# Reshaping a minibinder's interface with a bacterial dehydratase

The starting design was a 91-residue minibinder that lay with one strand and two helices against a 3-hydroxylacyl-ACP dehydratase from Pseudonocardiaceae. All structures and effects described here came from computation, and none from experiment.

Target sequence: MSFYLVDRIDSLIPGQSVLARKSLSGNEDYWRWDGGSAHLPAELLLESLCQAGSWLVLASTDFGRRAALLSVDEVDCPGTARAGDVLRIHGSVESLGERTAALSGVVSVRGTPVLAARGILCALVPAARLEDPAHTMRRYEALCGRERST

Starting binder sequence: GKKEIPFRIRMRKKNPDGTIQDIDEVIRVEVDEDIDPVDYFKQLIDDPEKLEEFVKIATGGKNFEEALKVVRENPDPRYILILILDVLLSN

Backbone model:
């Protein structure tokens, strides 16, 4: 099973914010049924924000650090997301230190929030222990939609 | 000496039918006095037995085999806590 919950990074300002998206095809393995229809569980809405936030941390640390989730102070899930929806994922840096970062963000569908989180506390782990930097840079550029002449 | 490190997620879900589900998951691990949360996650990356121990603590034994399988298939520390939470709440 793979938890890819960011398809595209629409904009990213290192040290500040990220705007990303995920199109929900309905073919994913993690849908929940609520008595008549399938929806994306709130935990995976949170994960989509955490994945976008991890890219923000990577880009904000010259791809030297990845974020590992330690805690979340508060998550509100006022809505749901379903097949055919596009998640709009907005993450922001609350603080960025040497060993930790704090993030916040909102996930929306068609302009309406479905999840909001604050006080997302993360450990900063050396990225080279988890991944090949060249591969990570290629993934980042692909997510940003940067098409290059080859 | 020993100390405890808490890993906490607080979530309030407002379902479409108006009901509210409050989730306050706290995973407490006992570590030597000089280990902080960042050091602990670095140890989880490097030590499969410590990762298994963390999953056992986090789940309290509930759905342990399922949670361990999911974590082992996705051993990235950015996802460990979220993946365990997903297993605990999906059933």
């Amino acid at each position: 099973m793979s938890f890819y919950l960011v398809d595209r990074i629409d904009s990213l300002i290192p040290g500040q914010s990220v705007l990303a998206r995920k199109s929900l095809s309905g073919n994913e393995d993690y849908w929940r049924w609520d008595g008549g229809s399938a929806h994306l569980p709130a935990e995976l809405l949170l994960e989509s924000l955490c994945q976008a936030g991890s890219w923000l941390v990577l880009a904000s640390t010259d791809f030297g650090r990845r974020a590992a989730l330690l805690s979340v102070d508060e998550v509100d899930c006022p809505g749901t997301a379903r097949a055919g929806d596009v998640l709009r994922i907005h993450g922001s840096v609350e603080s960025l230190g040497e060993r930790t970062a704090a993030l916040s963000g909102v996930v929306s569908v068609r302009g309406t929030p479905v999840l909001a989180a604050r006080g997302i506390l993360c450990a900063l782990v050396p990225a080279a222990r988890l991944e090949d930097p060249a591969h990570t840079m290629r993934r980042y550029e692909a997510l940003c939609g940067r098409e290059r002449s080859t | 000496g020993k100390k405890e490190i808490p890993f906490r997620i607080r979530m309030r879900k407002k379902n479409p039918d108006g009901t509210i589900q409050d989730i306050d998951e706290v995973i407490r691990v006992e570590v030597d006095e000089d280990i902080d949360p960042v050091d602990y996650f670095k140890q989880l990356i490097d030590d499969p037995e410590k990762l298994e121990e963390f999953v056992k603590i986090a789940t309290g034994g509930k759905n342990f085999e399922e949670a361990l399988k999911v974590v082992r298939e996705n051993p990235d520390p950015r996802y460990i806590l979220i993946l365990i939470l997903d297993v605990l709440l999906s059933n």

The binder's first strand paired with the target's backbone from Leu70 to Cys77. Helix 1 covered target Leu70, Ala123 and Leu130, while helix 4 stretched from target Arg66 past Glu47 to Phe3 and Arg32. Each mutant was compared with the parent, meaning the best design up to that point.

## The paired strand and its neighboring helices

The first mutant had asparagine in place of both Lys14 and Phe41, and alanine in place of Leu83. Lys14 had bonded through its backbone to target Cys77, while Phe41 and Leu83 had rested on target Leu70 and Phe3, respectively. Computed binding went down sharply, and no reliable binding arrangement emerged. Shrinking two hydrophobic side chains at once was a plausible cause.

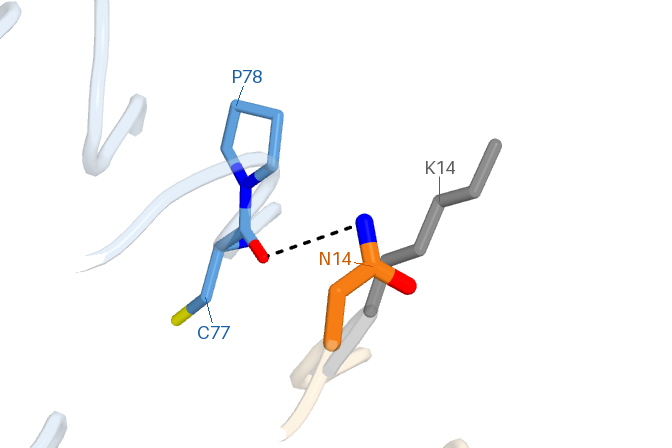
Asparagine in place of Lys14 near target Cys77 and Pro78, with the old side chain gray, the new one orange and the target's residues blue. Throughout, dashed lines are the polar contacts of just the one model drawn; only those that persist from model to model count as bonds in the text.

Next came glutamate in place of Lys42, which had only grazed target Arg129. The modelled interface improved, and this mutant became the parent. Glu42 also made little contact here, so the likely benefit was electrostatic: a negative charge now faced the arginine instead of a positive one.

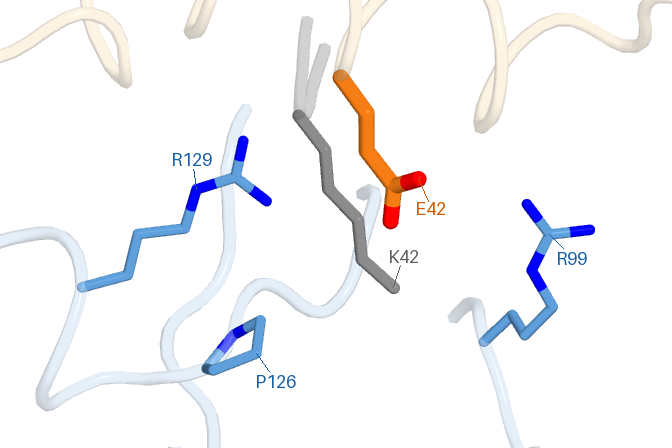
Glutamate in place of Lys42, with target Arg99, Pro126 and Arg129.

Tryptophan in place of Phe7 was paired with leucine in place of Arg12. Phe7 had leaned on target Leu70, and Arg12 had formed backbone hydrogen bonds with target Val75 and Cys77. The pair was predicted to be damaging. Leu12 preserved the strand pairing and Trp7 added a hydrogen bond to the Leu70 backbone, so the contacts did not explain the loss.

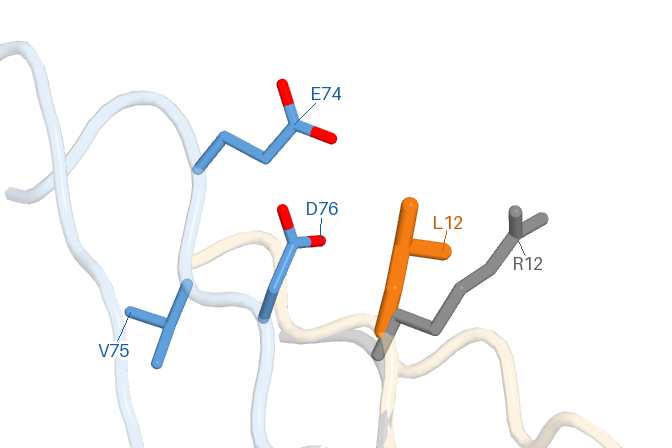
Leucine in place of Arg12, beside target Glu74, Val75 and Asp76.

Another mutant revisited those strand contacts with valine in place of Phe7 and lysine in place of Arg12. It also had asparagine in place of Asp86, which had formed a salt bridge with target Arg32. The modelled interface deteriorated severely, leaving no dependable placement of the binder. Less cover for Leu70 and the missing charge could both have contributed.

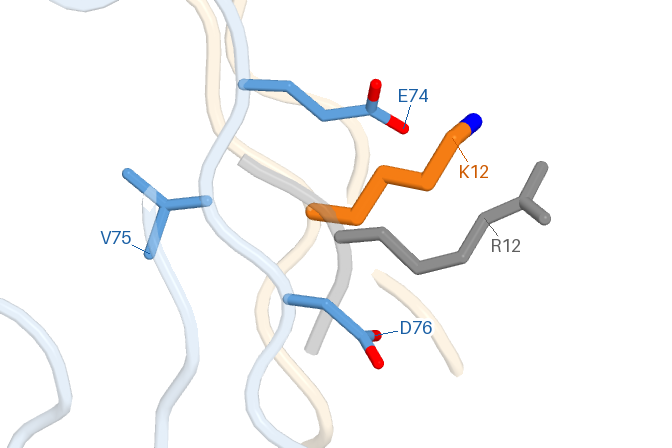
Lysine in place of Arg12, beside target Glu74, Val75 and Asp76.

## Helix 4 and the strand

Phenylalanine in place of Asp86 was tested alone. Besides pairing with target Arg32, the aspartate had sat close to the like-charged target Glu43. The modelled interaction got weaker. The ring settled on target Phe3 and the binder shifted, suggesting that this packing was too little return for the salt bridge.

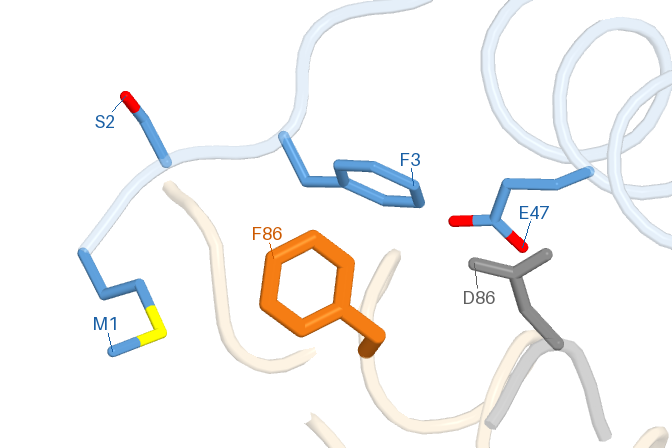
Phenylalanine in place of Asp86 near target Met1, Phe3 and Glu47, with the earlier binder overlaid on the new pose.

Leu81 had touched target Leu69 and Leu70. Tyrosine in place of Leu81 was predicted to stabilize the complex and was carried forward. Tyr81 itself contacted only Leu69, but binder Arg8 gained a backbone bond to target Leu70, and binder Phe41 reached target Ala123 and Val125. The larger ring may have helped indirectly, by adjusting how its neighbors sat.

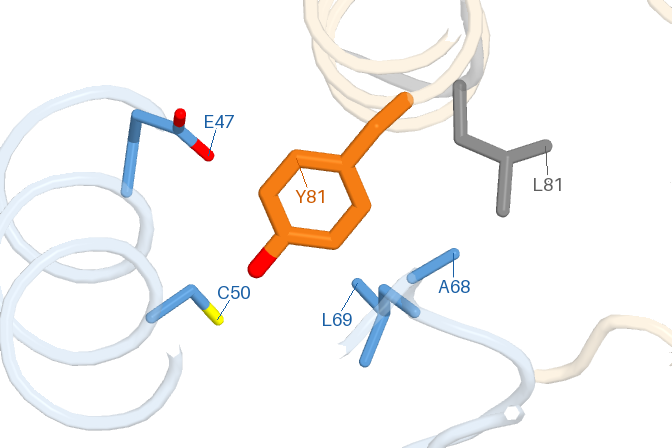
Tyrosine in place of Leu81 near target Glu47, Ala68 and Leu69, with the earlier binder overlaid on the new pose.

On the strand, leucine in place of Met11 accompanied tyrosine in place of Arg12. Met11 had nestled against target Ala42 and Val75, next to Arg12's backbone pairing. Computed binding fell steeply, and the binder could not be placed with confidence. Branched leucine may have fitted less well than flexible methionine, though neither swap was tested alone.

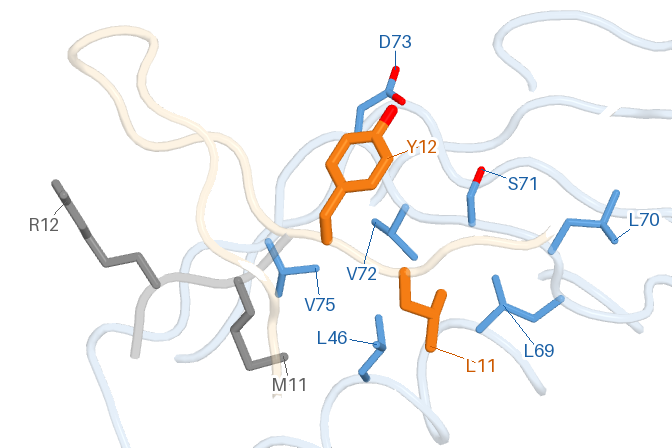
Leucine in place of Met11 and tyrosine in place of Arg12, overlaid on the earlier pose near target Leu46, Val72, Asp73 and Val75.

Asparagine in place of Lys14 then returned by itself. The lysine had bonded to the backbone of target Cys77 and touched target Pro78. The swap was predicted to be tolerated, with no gain, and the parent stayed. Asn14 kept both contacts, which pointed to the swaps at 41 and 83 as the likelier trouble in the first mutant.

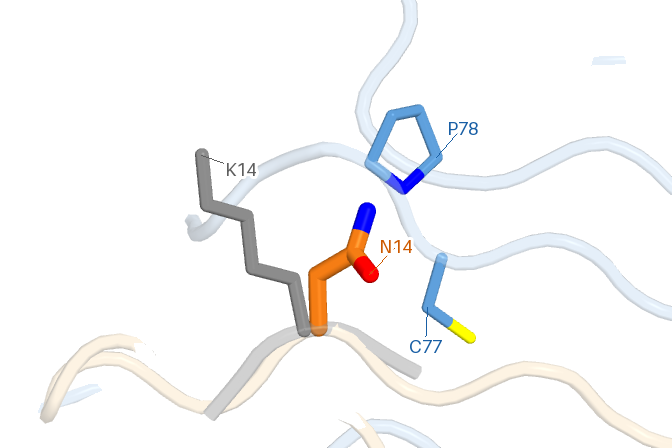
Asparagine in place of Lys14, with target Cys77 and Pro78.

Glycine in place of Arg78 was combined with leucine in place of Tyr81. Arg78 had been near the like-charged target Arg66 and Arg139, and Tyr81 had lain on target Leu69. Computed binding was essentially unchanged. Gly78 hardly reached the target, and Leu81 regained target Leu70 while some contacts that had arrived with tyrosine disappeared. Relief from repulsion may have offset that loss.

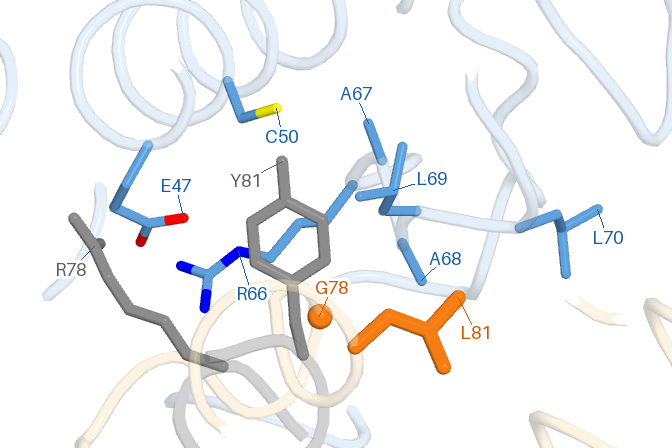
Glycine in place of Arg78 and leucine in place of Tyr81, with target Arg66, Ala68, Leu69 and Leu70.

The following mutant carried valine in place of Lys14, which had met target Cys77 and Pro78, and methionine in place of Tyr79, which had touched target Phe3. The modelled interface deteriorated. Val14 retained lysine's contacts, and Met79 touched target Phe3 and Glu47, so no missing contact accounted for the result.

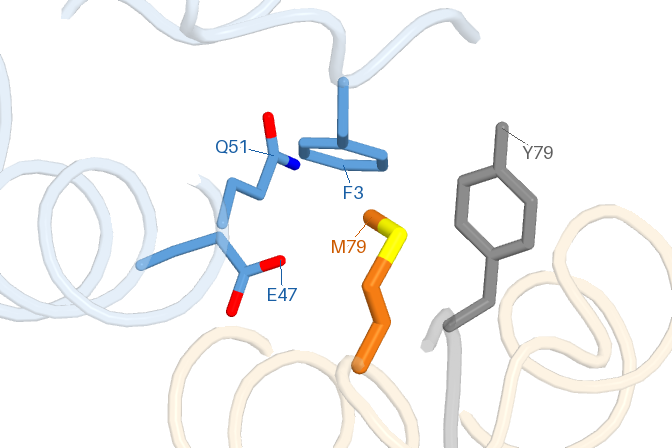
Methionine in place of Tyr79 near target Phe3, Glu47 and Gln51, with the earlier binder overlaid on the new pose.

## Helix 1 and the hydrophobic patch

Three swaps came together: lysine in place of Arg12, arginine in place of Glu42 and alanine in place of Leu89. Arg12 had paired with the target strand, Glu42 had by now formed a salt bridge with target Arg129, and Leu89 had covered target Glu43. The set was predicted to destabilize the complex greatly. Lys12 kept the pairing, but Ala89 scarcely reached Glu43. Arg42 bonded to the backbone of target Leu124 yet sat near target Arg99, so trading attraction for repulsion probably contributed.

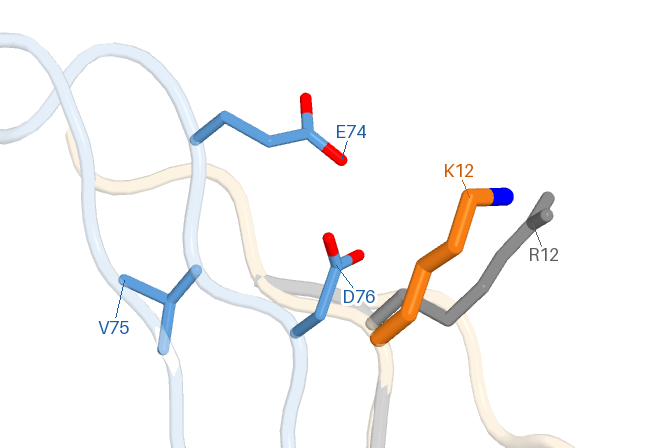
Lysine in place of Arg12, beside target Glu74, Val75 and Asp76.

Tyrosine in place of Phe41 came with lysine in place of Arg72. Phe41 had filled a patch formed by target Ala68, Leu70, Ala123 and Val125, whereas Arg72 had made no lasting contact. Computed binding went up, and both swaps entered the parent. Tyr41 kept the packing and added a hydrogen bond to the backbone of target Leu69. With Lys72 still off the interface, tyrosine was the likelier contributor, although it was not isolated.

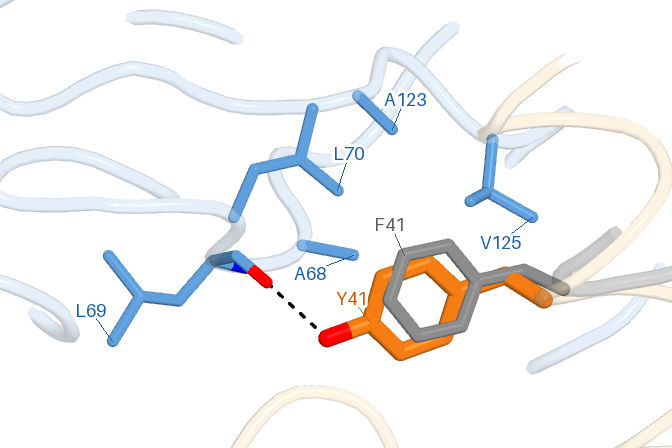
Tyrosine in place of Phe41, among target Ala68, Leu69, Leu70, Ala123 and Val125.

## Along the helical faces

Glutamate in place of Pro6, which had just brushed target Leu70, was joined by tyrosine in place of Asp86, the partner of target Arg32. The modelled interaction was about as strong as before, and the parent stayed. Glu6 remained peripheral. Tyr86 lay against target Tyr30, Pro41 and Leu44 and bonded to the Tyr30 backbone, apparently making up for the salt bridge.

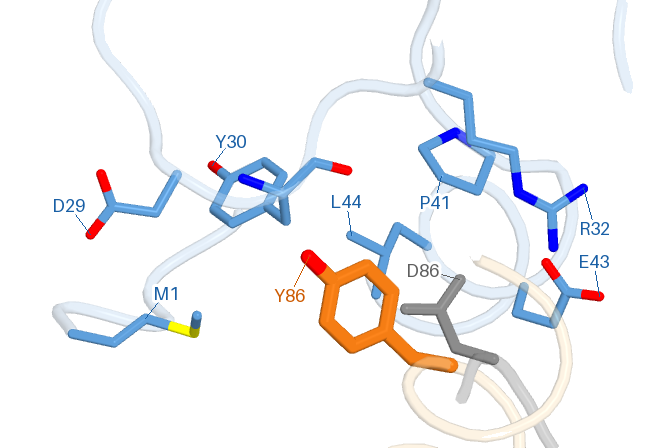
Tyrosine in place of Asp86, with target Tyr30, Arg32, Pro41 and Leu44.

Tyrosine in place of Asp86 again gave up the Arg32 pairing, now alongside valine in place of Ile80, a residue without stable target contacts. This combination was also predicted to be tolerated without improving on the parent. Val80 stayed clear, while Tyr86 touched target Phe3, Tyr30, Pro41 and Leu44. Broad packing again seemed an even trade for the charge pair.

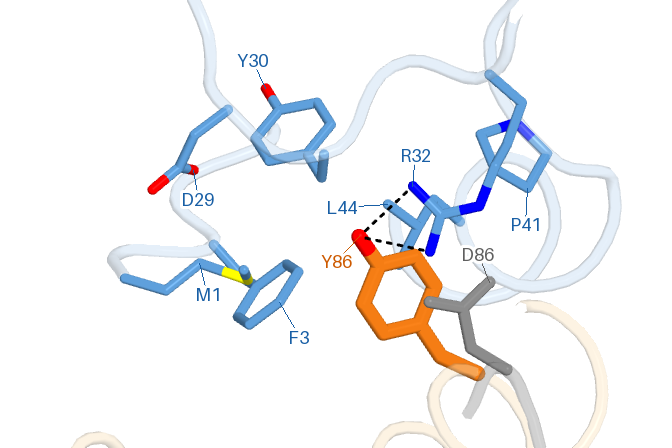
Tyrosine in place of Asp86, with target Phe3, Tyr30, Pro41 and Leu44.

A further mutant had valine in place of Arg8, tyrosine in place of Arg78 and phenylalanine in place of Leu83. Arg8 had paired with target Leu70 and Val72, and Leu83 had touched target Phe3. Arg78 had bonded to target Ser54 and Leu69 while lying along target Arg66 to Ala68. Computed binding went down. The binder shifted, Val8 lost the Leu70 bond, Tyr78 touched only target Leu130, and Phe83 moved to Leu69. The added bulk may have unseated helix 4.

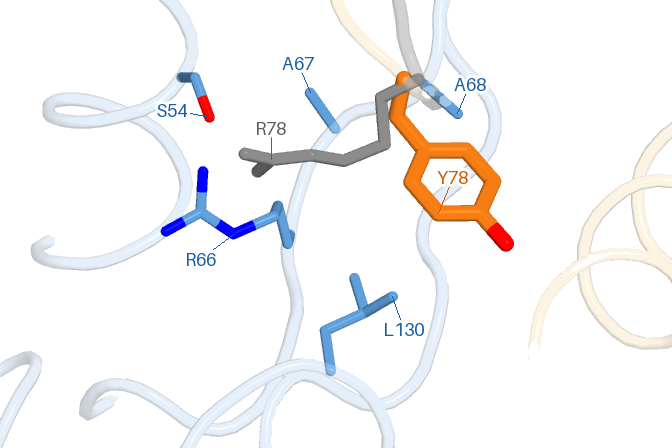
Tyrosine in place of Arg78, with target Ser54, Arg66, Ala68 and Leu130.

Isoleucine in place of Tyr41 was tried with arginine in place of Lys72 and leucine in place of Tyr81. Of the old residues, only Tyr41 had steadily engaged the target in this parent, spanning the hydrophobic patch and bonding to Leu69. The modelled interaction weakened. Arg72 stayed away and Leu81 touched target Leu69, but Ile41 reached only target Leu70, suggesting that the patch needed a ring's breadth.

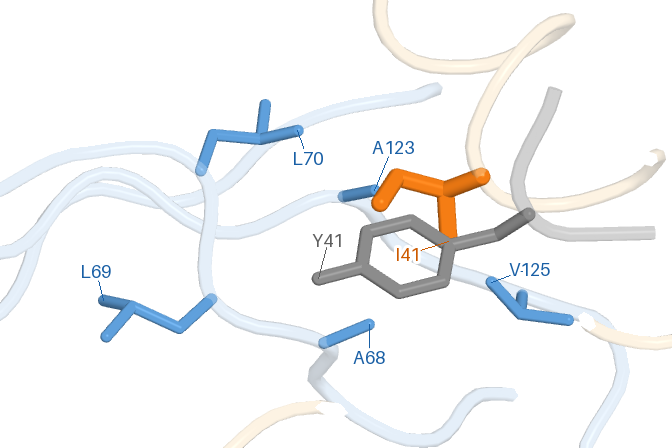
Isoleucine in place of Tyr41, among target Ala68, Leu69, Leu70, Ala123 and Val125.

Lysine in place of Glu42 restored the original residue where glutamate had paired with target Arg129. The reversal was predicted to be damaging. Lys42 still touched the arginine, but with like charge, reinforcing the inference that the sign of the charge mattered here.

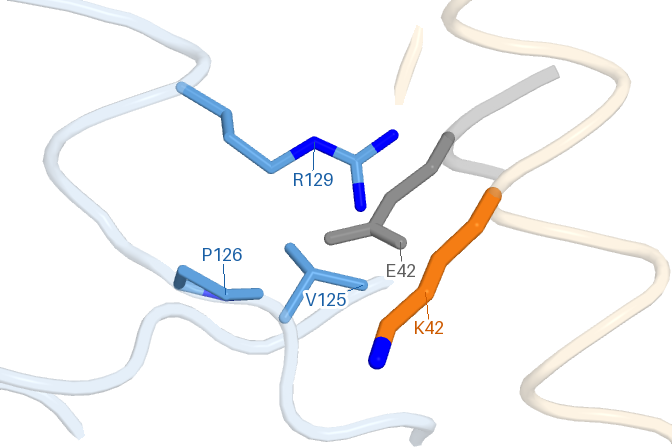
Lysine in place of Glu42, with target Val125, Pro126 and Arg129.

Serine in place of Arg78 was combined with valine in place of Ile80 and tyrosine in place of Asp86. Arg78 had crowded target Arg66, Ile80 had been off the interface, and Asp86 had paired with target Arg32. The modelled interface improved, and all three swaps were kept. Ser78 hydrogen-bonded to Arg66 and touched target Ala68, Val80 stayed clear, and Tyr86 bonded to the backbone of target Tyr30. Because the other two swaps had been neutral together on this parent, serine appeared decisive. It probably turned repulsion into attraction with little bulk, a combination neither glycine nor tyrosine had offered.

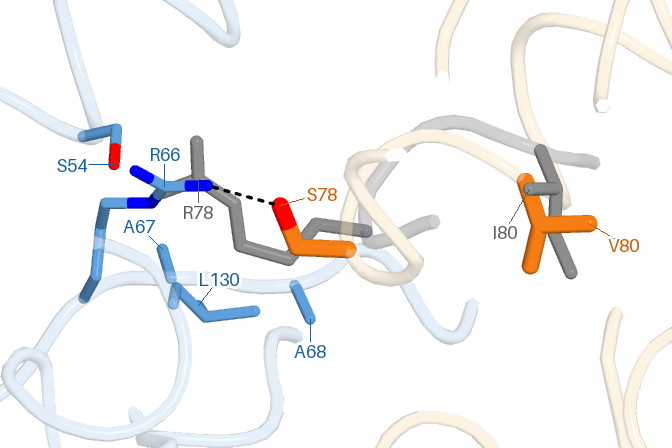
Serine in place of Arg78 and valine in place of Ile80, with target Ser54, Arg66 and Ala68.

## The interface as a whole

That mutant was the best overall, with a confidently modelled interface and computed binding far above the starting design's. It carried Tyr41, Glu42, Lys72, Ser78, Val80, Tyr81 and Tyr86.

Final binder sequence: GKKEIPFRIRMRKKNPDGTIQDIDEVIRVEVDEDIDPVDYYEQLIDDPEKLEEFVKIATGGKNFEEALKVVKENPDPSYVYILILYVLLSN

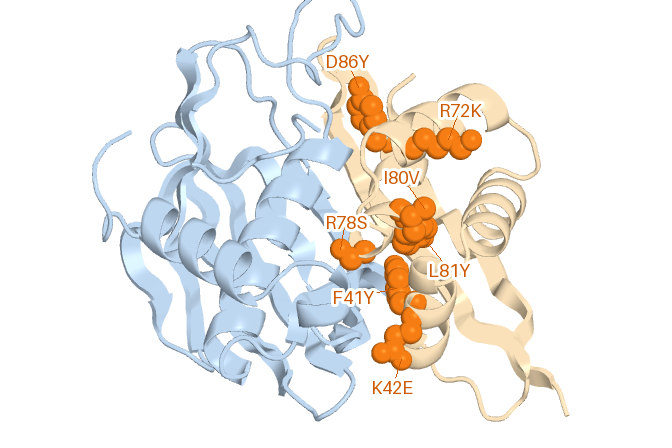
The whole final complex, with the target pale blue, the binder pale orange and side chains that differ from the start as orange spheres.

The predictions favored a binder whose residues 8 to 14 paired with the target's backbone from Leu70 to Cys77. Position 14 accepted asparagine, but every mutant that replaced Phe7, Met11 or Arg12 fared worse, always with several swaps at once, so keeping them was the cautious choice.

On the helices, the models favored an aromatic ring at 41 over the target's Leu70 patch, ideally a tyrosine able to bond to the Leu69 backbone, with another tyrosine at 81. They preferred an acid at 42 facing target Arg129 and a small polar side chain at 78 beside target Arg66. Position 86 suited aspartate or tyrosine better than phenylalanine. The features to avoid, by these predictions, were positive charge beside the target's arginines and a smaller side chain over its hydrophobic patch.